Researcher: One glutamate on a strand of the target sits among arginine, tyrosine and asparagine side chains from the antibody. What are these molecules?

Modeller: The target is archaeal 30S ribosomal protein S8, and the binder is an antibody Fv. All structures and binding effects here are calculated, with none measured.

Researcher: The target sequence is: MLHDPLADAISAVRNAEKAGKRECTIGKNSKMIREVLARMQETGYIEKFEVADTARGGKIKVLLSGKINDCKVIVPRYFVKKDEYEQWEKQFLPASGVGILLVSTSKGLASHRDVRGKLGGALVAYVY

The starting design is: VH: DVQLQESGPSLVKPSQTLSLTCSVTGDISGLGRSSWIRKFPGNRLEYMGYVNYKGMTYYNPSLKSRISITRDTSKNQYYLDLNSVTTEDTATYYCANQGLEYWGQGTLVTVSA VL: DIVLTQSPATLSVTPGNSVSLSCRASQSVDTLHHWYQQKSHESPRLLIKYAAFSASGIPSRFSGSGSGTDFTLSINSVETEDFGMYFCQQSFSLPYTFGGGTKLEIK

In silico complex, binder last:
Amino acid sequence: MLHDPLADAISAVRNAEKAGKRECTIGKNSKMIREVLARMQETGYIEKFEVADTARGGKIKVLLSGKINDCKVIVPRYFVKKDEYEQWEKQFLPASGVGILLVSTSKGLASHRDVRGKLGGALVAYVY
Amino acid sequence: DVQLQESGPSLVKPSQTLSLTCSVTGDISGLGRSSWIRKFPGNRLEYMGYVNYKGMTYYNPSLKSRISITRDTSKNQYYLDLNSVTTEDTATYYCANQGLEYWGQGTLVTVSA
Amino acid sequence: DIVLTQSPATLSVTPGNSVSLSCRASQSVDTLHHWYQQKSHESPRLLIKYAAFSASGIPSRFSGSGSGTDFTLSINSVETEDFGMYFCQQSFSLPYTFGGGTKLEIK
Repeated sequence: MLHDPLADAISAVRNAEKAGKRECTIGKNSKMIREVLARMQETGYIEKFEVADTARGGKIKVLLSGKINDCKVIVPRYFVKKDEYEQWEKQFLPASGVGILLVSTSKGLASHRDVRGKLGGALVAYVY
Repeated sequence: DVQLQESGPSLVKPSQTLSLTCSVTGDISGLGRSSWIRKFPGNRLEYMGYVNYKGMTYYNPSLKSRISITRDTSKNQYYLDLNSVTTEDTATYYCANQGLEYWGQGTLVTVSA
Repeated sequence: DIVLTQSPATLSVTPGNSVSLSCRASQSVDTLHHWYQQKSHESPRLLIKYAAFSASGIPSRFSGSGSGTDFTLSINSVETEDFGMYFCQQSFSLPYTFGGGTKLEIK
């Protein structure tokens, strides 16, 4: 039984990228999944995503860019203070300035680059 | 940080092709899309399209098949070609990075006889 | 295309007062909504991304809120350097679209 739709969505993207596919389909359409995909799209890790079949809850079609080396949800969702992002970058990302951590904050989902020194939150995922 | 700069002619005659270059410097690691946006007289902004690091493109349907966006990775340059221009294509043209966070300074192109 | 409607078209304000600018989308754009400032003879400057997050180097007097279809840019204690044009932009679907702008001018 699947209890983490975001983990399933990110795994589908990772597996399709690893297999060299040009696209994948995510069967669960949620705001959190769309917001994660939007951050990946803006930074170029995916080419684009589109919601389809909205009458039945929707599916998400993802066009892959071939730029993802790895992406995963972070479990547990460690809480990070505004001045603690560097240690988590070193743990999950391969080098300084490479990749992003996605953080759930009181203002919504953000890249760690946008909130370091300003706002803490719960780590959700990484992509690089 | 990324720096972008547009270059090309400031005056183009109707029916000709408008050709612009975007030169990119600074931190270009993690290449994404390079976008073109234009601002018409009267402050209306229009997203024109992009080219990505693999050469894949998106073009705004409003430009129909008049637009072409290409790249030269060896020069870190991106090019806009807009065919069959009319006076309605007079605008300030900008290039911008993936997230539209960094913009060039813009170049005014006037289409006039 | 997703239409973004900004209001008011012009907003006259005395420096030191606070203002709010409105942007409404023709359909939900989630939080994929951004605010730009453009002064005369300058490029657009990103102020607020993803509805609520300040871009680098943006003064704290600028803040954003909203989700879905209704978005607000707030400027607390307007300074003389803040006068100019403000545009909203959505990145939910291609083509990306911009609002028609709000001119912030001295009263």

Numbering runs sequentially along each chain, with HC for heavy and LC for light. How does the antibody sit?

Modeller: That glutamate is target E47, met by HC R33, Y50 and N52. The HC also reaches the target loop at S65 and K67. The LC covers the target helix from K31 to E42 and a patch from K107 to V115. This design is our first reference, meaning the best so far, against which each candidate is compared.

Researcher: What does HC G30W/G32D do in CDR-H1?

Modeller: Predicted affinity falls sharply. In the reference, HC G30 has no steady target contact and G32 only grazes target K67. The candidate has no reliable pose. Glycine allows tight spacing and unusual backbone angles, which this loop may need, but the substitutions cannot be judged separately.

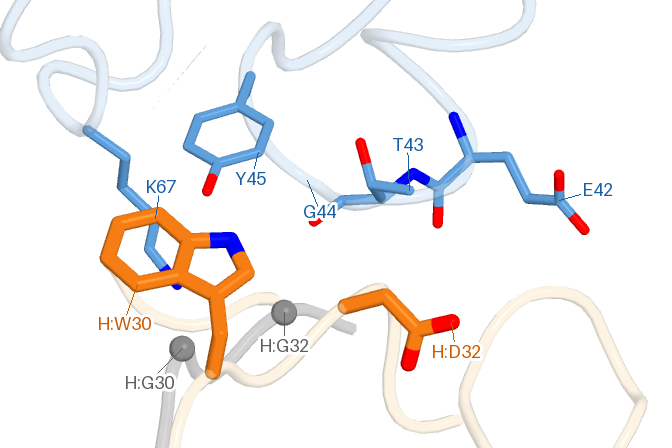
HC G30W/G32D overlaid on the reference pose near target G44 and K67, with old side chains gray, new ones orange and target residues blue. Each close-up shows one of several predicted models, with close polar atoms joined by dashes; some don't hold up in repeat predictions, and the text doesn't count them.

Researcher: And LC D30E/Y50V, in CDR-L1 and CDR-L2?

Modeller: The pair is predicted to be deleterious. LC E30 keeps the aspartate's salt bridge to target R34. LC V50 still lies against target R39, but lacks the tyrosine's packing and hydrogen bond with target E42. New contacts appear elsewhere, including LC H34 against E42, while LC S67 loses its hydrogen bond to target K31. Removing the tyrosine is a plausible cost, though either substitution could be responsible.

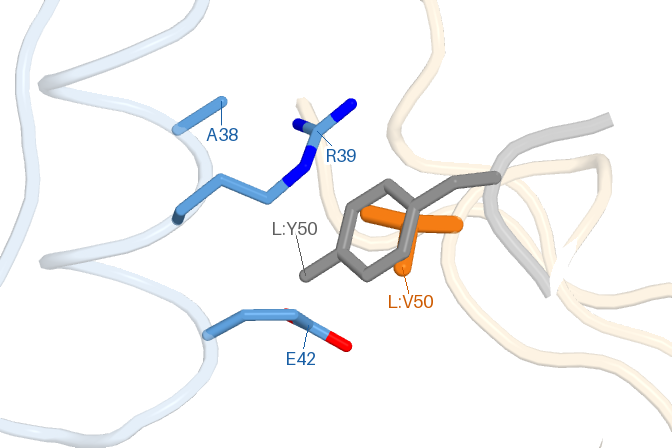
LC Y50V beside target A38, R39 and E42.

Researcher: How does HC K54R fare in CDR-H2?

Modeller: It is predicted to be neutral. The lysine hydrogen-bonds to the backbone of target S65. Arginine keeps that bond, packs there and also reaches the backbone of target L64, but brings its positive charge near target R22. Attraction and repulsion may cancel. The reference keeps lysine.

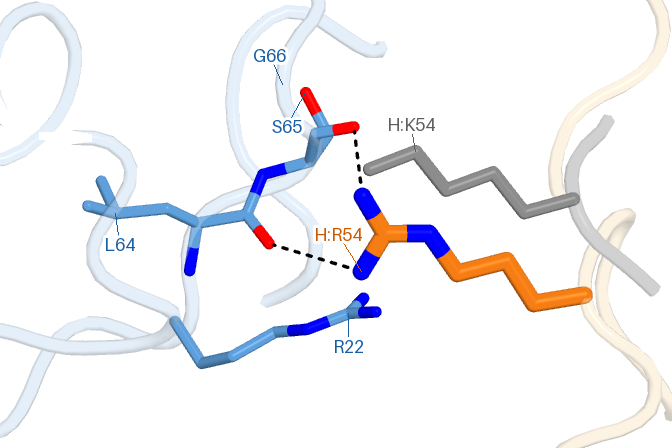
HC K54R near target R22, L64 and S65.

Researcher: What about reversing a CDR-H3 charge with HC E101R?

Modeller: Predicted affinity falls. Neither side chain touches the target steadily, so direct contacts do not explain it. HC Q98 loses its hydrogen bond to the backbone of target Q41, which suggests an indirect effect on the loop.

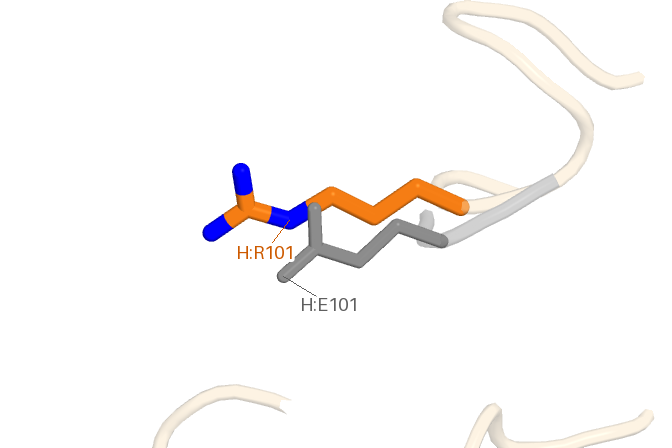
HC E101R, with no target residue close enough to draw.

Researcher: In the same loop, what does HC G99S do?

Modeller: Predicted affinity rises. The glycine hardly reaches target E42, whereas serine packs against it, and LC T31 gains a backbone hydrogen bond to target E35. A small side chain probably fills spare room and may steady the loop. This candidate becomes the reference.

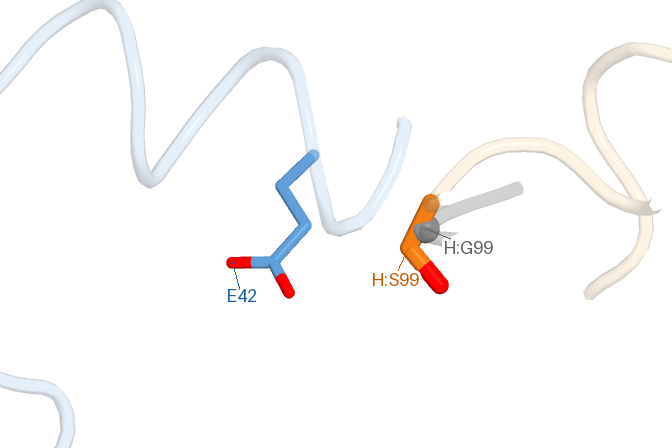
HC G99S next to target E42.

Researcher: What happens with HC R33Q in CDR-H1?

Modeller: There is a large fall in predicted affinity. Arginine forms a salt bridge with target E47 and hydrogen-bonds to its backbone. The shorter, uncharged glutamine only brushes it. The reference's salt bridge between LC K49 and target E42 also disappears, so arginine's reach and charge may help seat both chains.

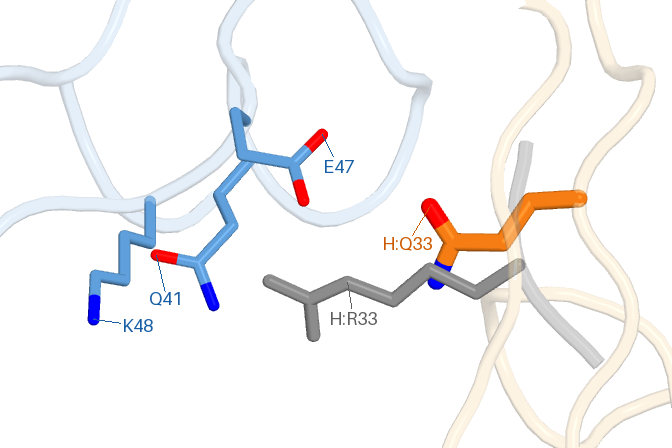
HC R33Q near target Q41, E47 and K48.

Researcher: And LC F53L in CDR-L2?

Modeller: That substitution is predicted to be deleterious. The phenylalanine spreads across target K107, G108, L109, A110 and V115, while leucine holds only K107 and A110. LC T31 also loses its packing and backbone bond with target E35. The patch seems to suit a broad, flat ring better than a branched side chain.

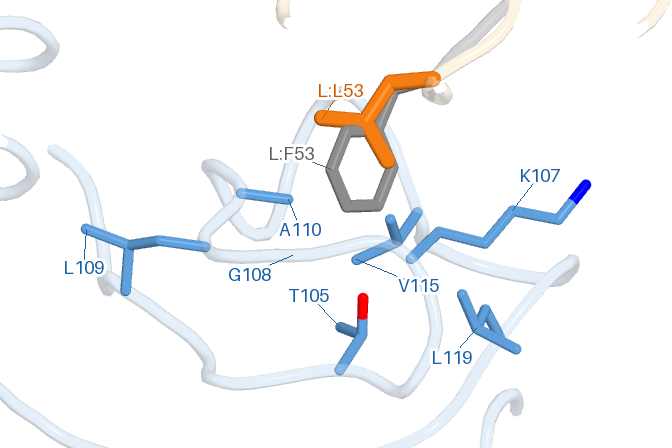
LC F53L against target K107, G108, L109, A110 and V115.

Researcher: What if it comes with its neighbour, as LC A52S/F53L?

Modeller: Predicted affinity falls steeply, and no dependable pose emerges. In the reference, LC A52 rests against target K107, beside the phenylalanine's patch. Since F53L alone costs less, serine appears to add harm in this combination, perhaps by placing a hydroxyl where a methyl group fits.

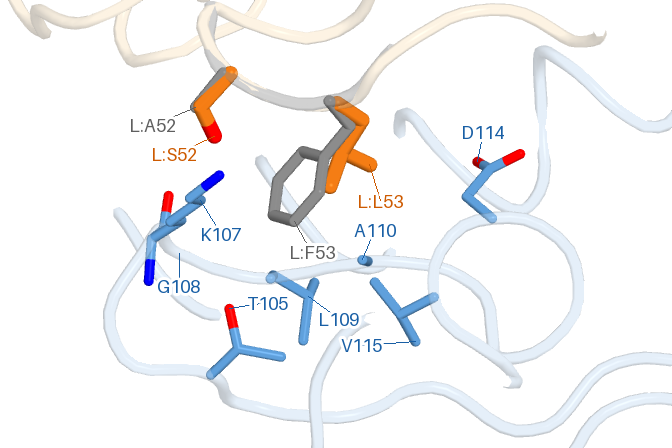
LC A52S/F53L overlaid on the reference pose near target K107, A110 and V115.

Researcher: How about HC R33Y/Y50I, across CDR-H1 and CDR-H2?

Modeller: This is predicted to be strongly deleterious. Both original residues bond to target E47. The substitutions remove the arginine's charge and position 50's hydroxyl, and the candidate's placement is too uncertain to assign contacts. That fits the R33Q result, but leaves the share due to Y50I unknown.

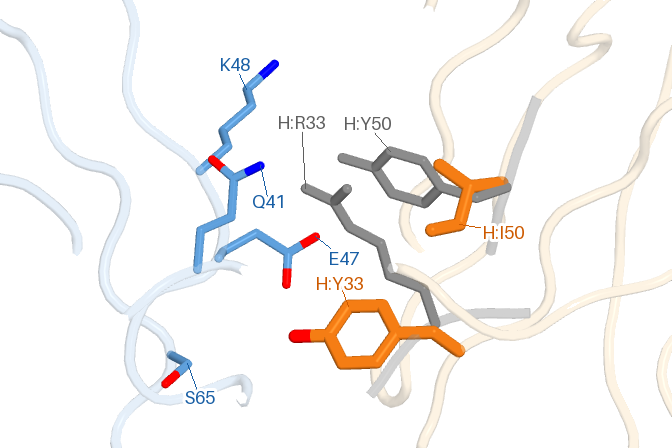
HC R33Y/Y50I overlaid on the reference pose around target E47.

Researcher: What do the predictions say for LC Y50W/L94V, in CDR-L2 and CDR-L3?

Modeller: Predicted affinity falls a long way. Tryptophan keeps the tyrosine's packing on target R39 and E42 and its hydrogen bond to E42, but swaps a backbone bond to target A38 for packing. LC L94 has no steady contact, and valine merely skims target K48. LC T31 loses its backbone bond to target E35. The larger ring may shift the fit, but these modest changes do not fully explain the drop or show which substitution causes it.

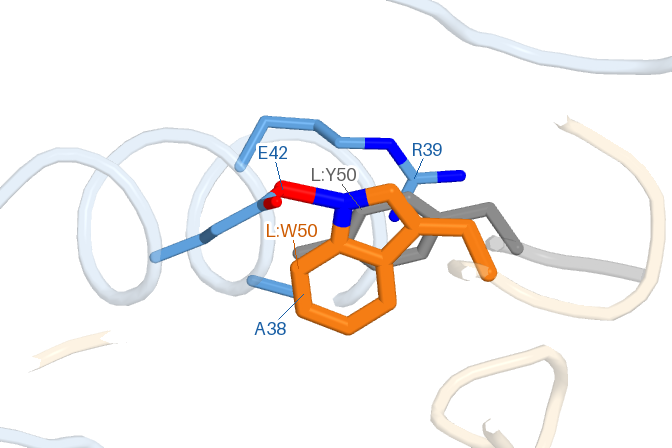
LC Y50W beside target A38, R39 and E42.

Researcher: And LC T31S/F92L, in CDR-L1 and CDR-L3?

Modeller: Together they are predicted to be beneficial. Serine keeps threonine's side-chain and backbone hydrogen bonds to target E35, though it gives up the packing. LC F92 only grazes target R34, whereas leucine packs against target F49. That hydrophobic contact is a plausible gain, but neither substitution is tested alone. Both join HC G99S in the new reference.

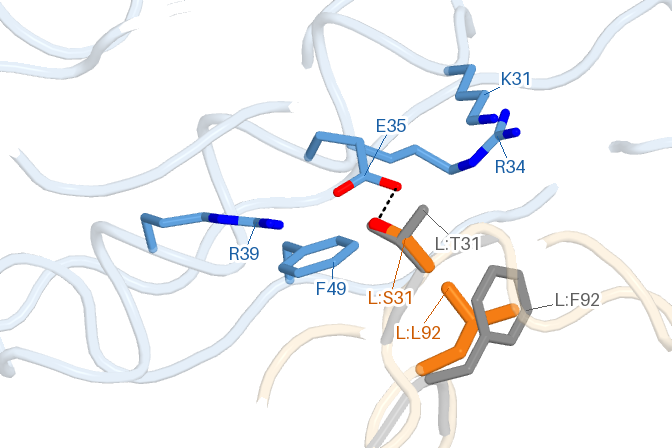
LC T31S/F92L near target R34, E35 and F49.

Researcher: What is the effect of LC D30Y in CDR-L1?

Modeller: Predicted affinity falls markedly. The aspartate packs against target K31 and forms a salt bridge with target R34, despite lying near the like-charged target E35. Tyrosine only packs against R34. The backbone bond from LC S31 to E35 and the bond from LC S67 to K31 go too. A compact acid seems better suited to these basic neighbours.

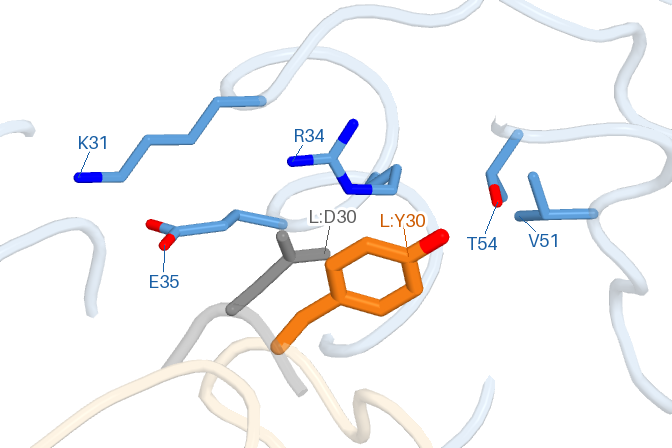
LC D30Y near target K31, R34 and E35.

Researcher: What about LC K49E, in the framework?

Modeller: It is predicted to be highly deleterious. The lysine forms salt bridges with target E42 and D114. The candidate yields no trustworthy pose, but glutamate would put a negative charge between those acids, so repulsion is the likely cause.

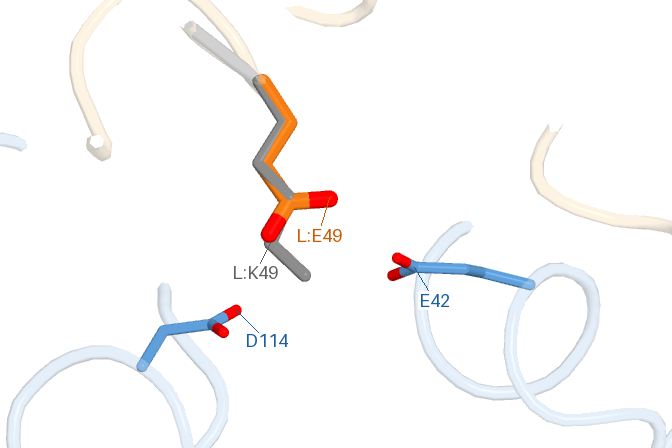
LC K49E overlaid on the reference pose near target E42 and D114.

Researcher: How does LC L92V compare in CDR-L3?

Modeller: Predicted affinity falls. Leucine packs against target F49, while the shorter valine has no steady target contact. LC D30 and S67 also lose their contacts with target K31. Leucine's reach and shape seem to matter, since the starting phenylalanine does not pack against F49 either.

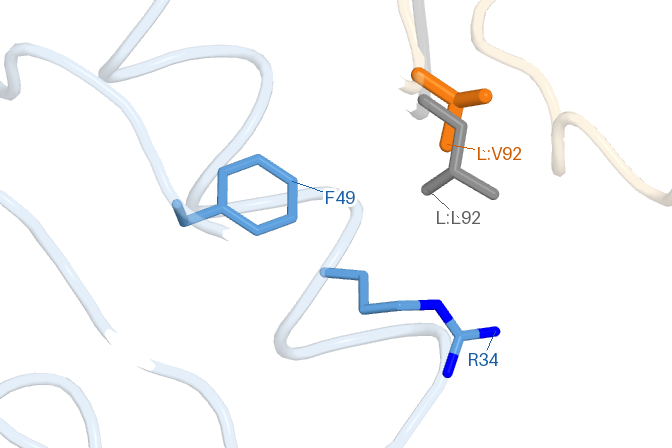
LC L92V near target R34 and F49.

Researcher: And HC N52S in CDR-H2?

Modeller: Predicted affinity is essentially unchanged, and the reference keeps asparagine. That residue packs against and hydrogen-bonds to target E47, which serine scarcely reaches. Also lost are the HC R33 salt bridge and HC Y50 hydrogen bond to E47, and the HC Y53 bond to the target S65 backbone. The contacts do not explain this tolerance, and they caution against attributing the R33Q result to its salt bridge alone.

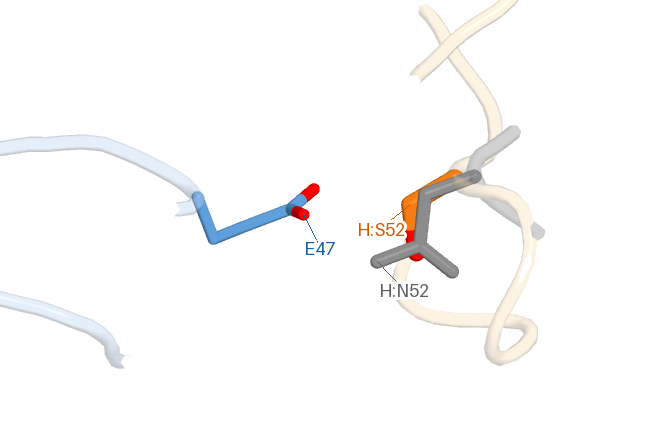
HC N52S beside target E47.

Researcher: What does LC S31Y/A52D do, in CDR-L1 and CDR-L2?

Modeller: The combination is predicted to be severely deleterious. In the reference, LC S31 hydrogen-bonds to target E35 and LC A52 packs against target K107. No convincing pose remains. Tyrosine may crowd the helix, and aspartate may fit poorly despite the nearby lysine, but their effects cannot be separated.

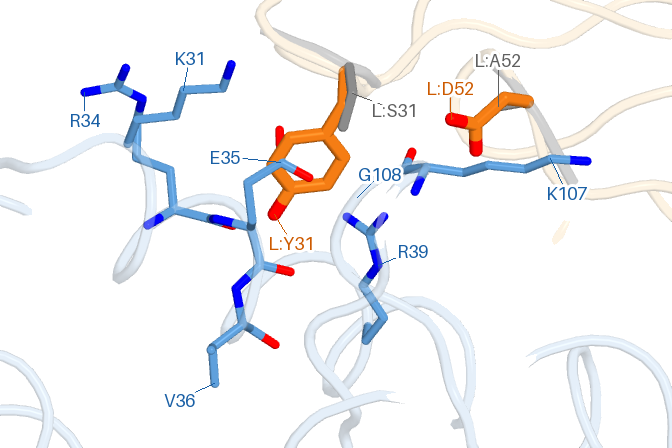
LC S31Y/A52D overlaid on the reference pose near target E35 and K107.

Researcher: Which design comes out best overall?

Modeller: The one carrying HC G99S and LC T31S/F92L. Its predicted affinity is higher than the starting design's, and its interface is modelled with confidence.

Its sequence is: VH: DVQLQESGPSLVKPSQTLSLTCSVTGDISGLGRSSWIRKFPGNRLEYMGYVNYKGMTYYNPSLKSRISITRDTSKNQYYLDLNSVTTEDTATYYCANQSLEYWGQGTLVTVSA VL: DIVLTQSPATLSVTPGNSVSLSCRASQSVDSLHHWYQQKSHESPRLLIKYAAFSASGIPSRFSGSGSGTDFTLSINSVETEDFGMYFCQQSLSLPYTFGGGTKLEIK

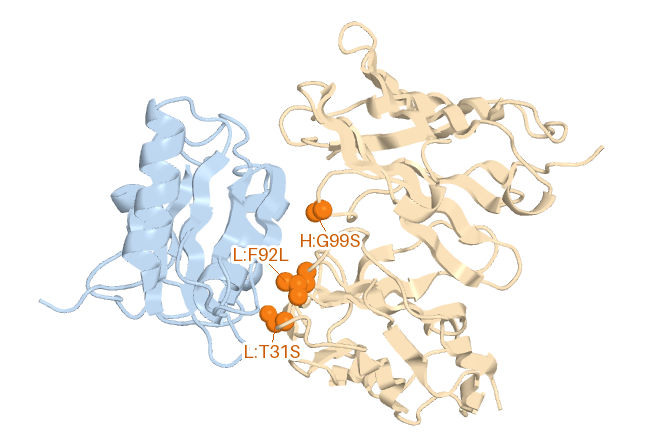
The final complex, with the target pale blue, the binder pale orange and side chains that differ from the start as orange spheres.

Researcher: So what does this target want from a binder?

Modeller: The predictions favor matching its charges: HC R33 at target E47, LC K49 between target E42 and D114, and LC D30 beside target R34. They favor the aromatic LC F53 on the patch from target K107 to V115, and LC L92 against target F49. Small residues suit the close approaches, with HC S99 at target E42, serine or threonine at LC 31 by target E35, and LC A52 at target K107.

With less certainty, since they change only in pairs, the predictions favor keeping both Y50 tyrosines and the glycines at HC 30 and 32. HC 52 tolerates serine and HC 54 arginine. They disfavor removing the charges at HC 33 or LC 30, reversing those at LC 49 or HC 101, and shrinking LC F53 or L92.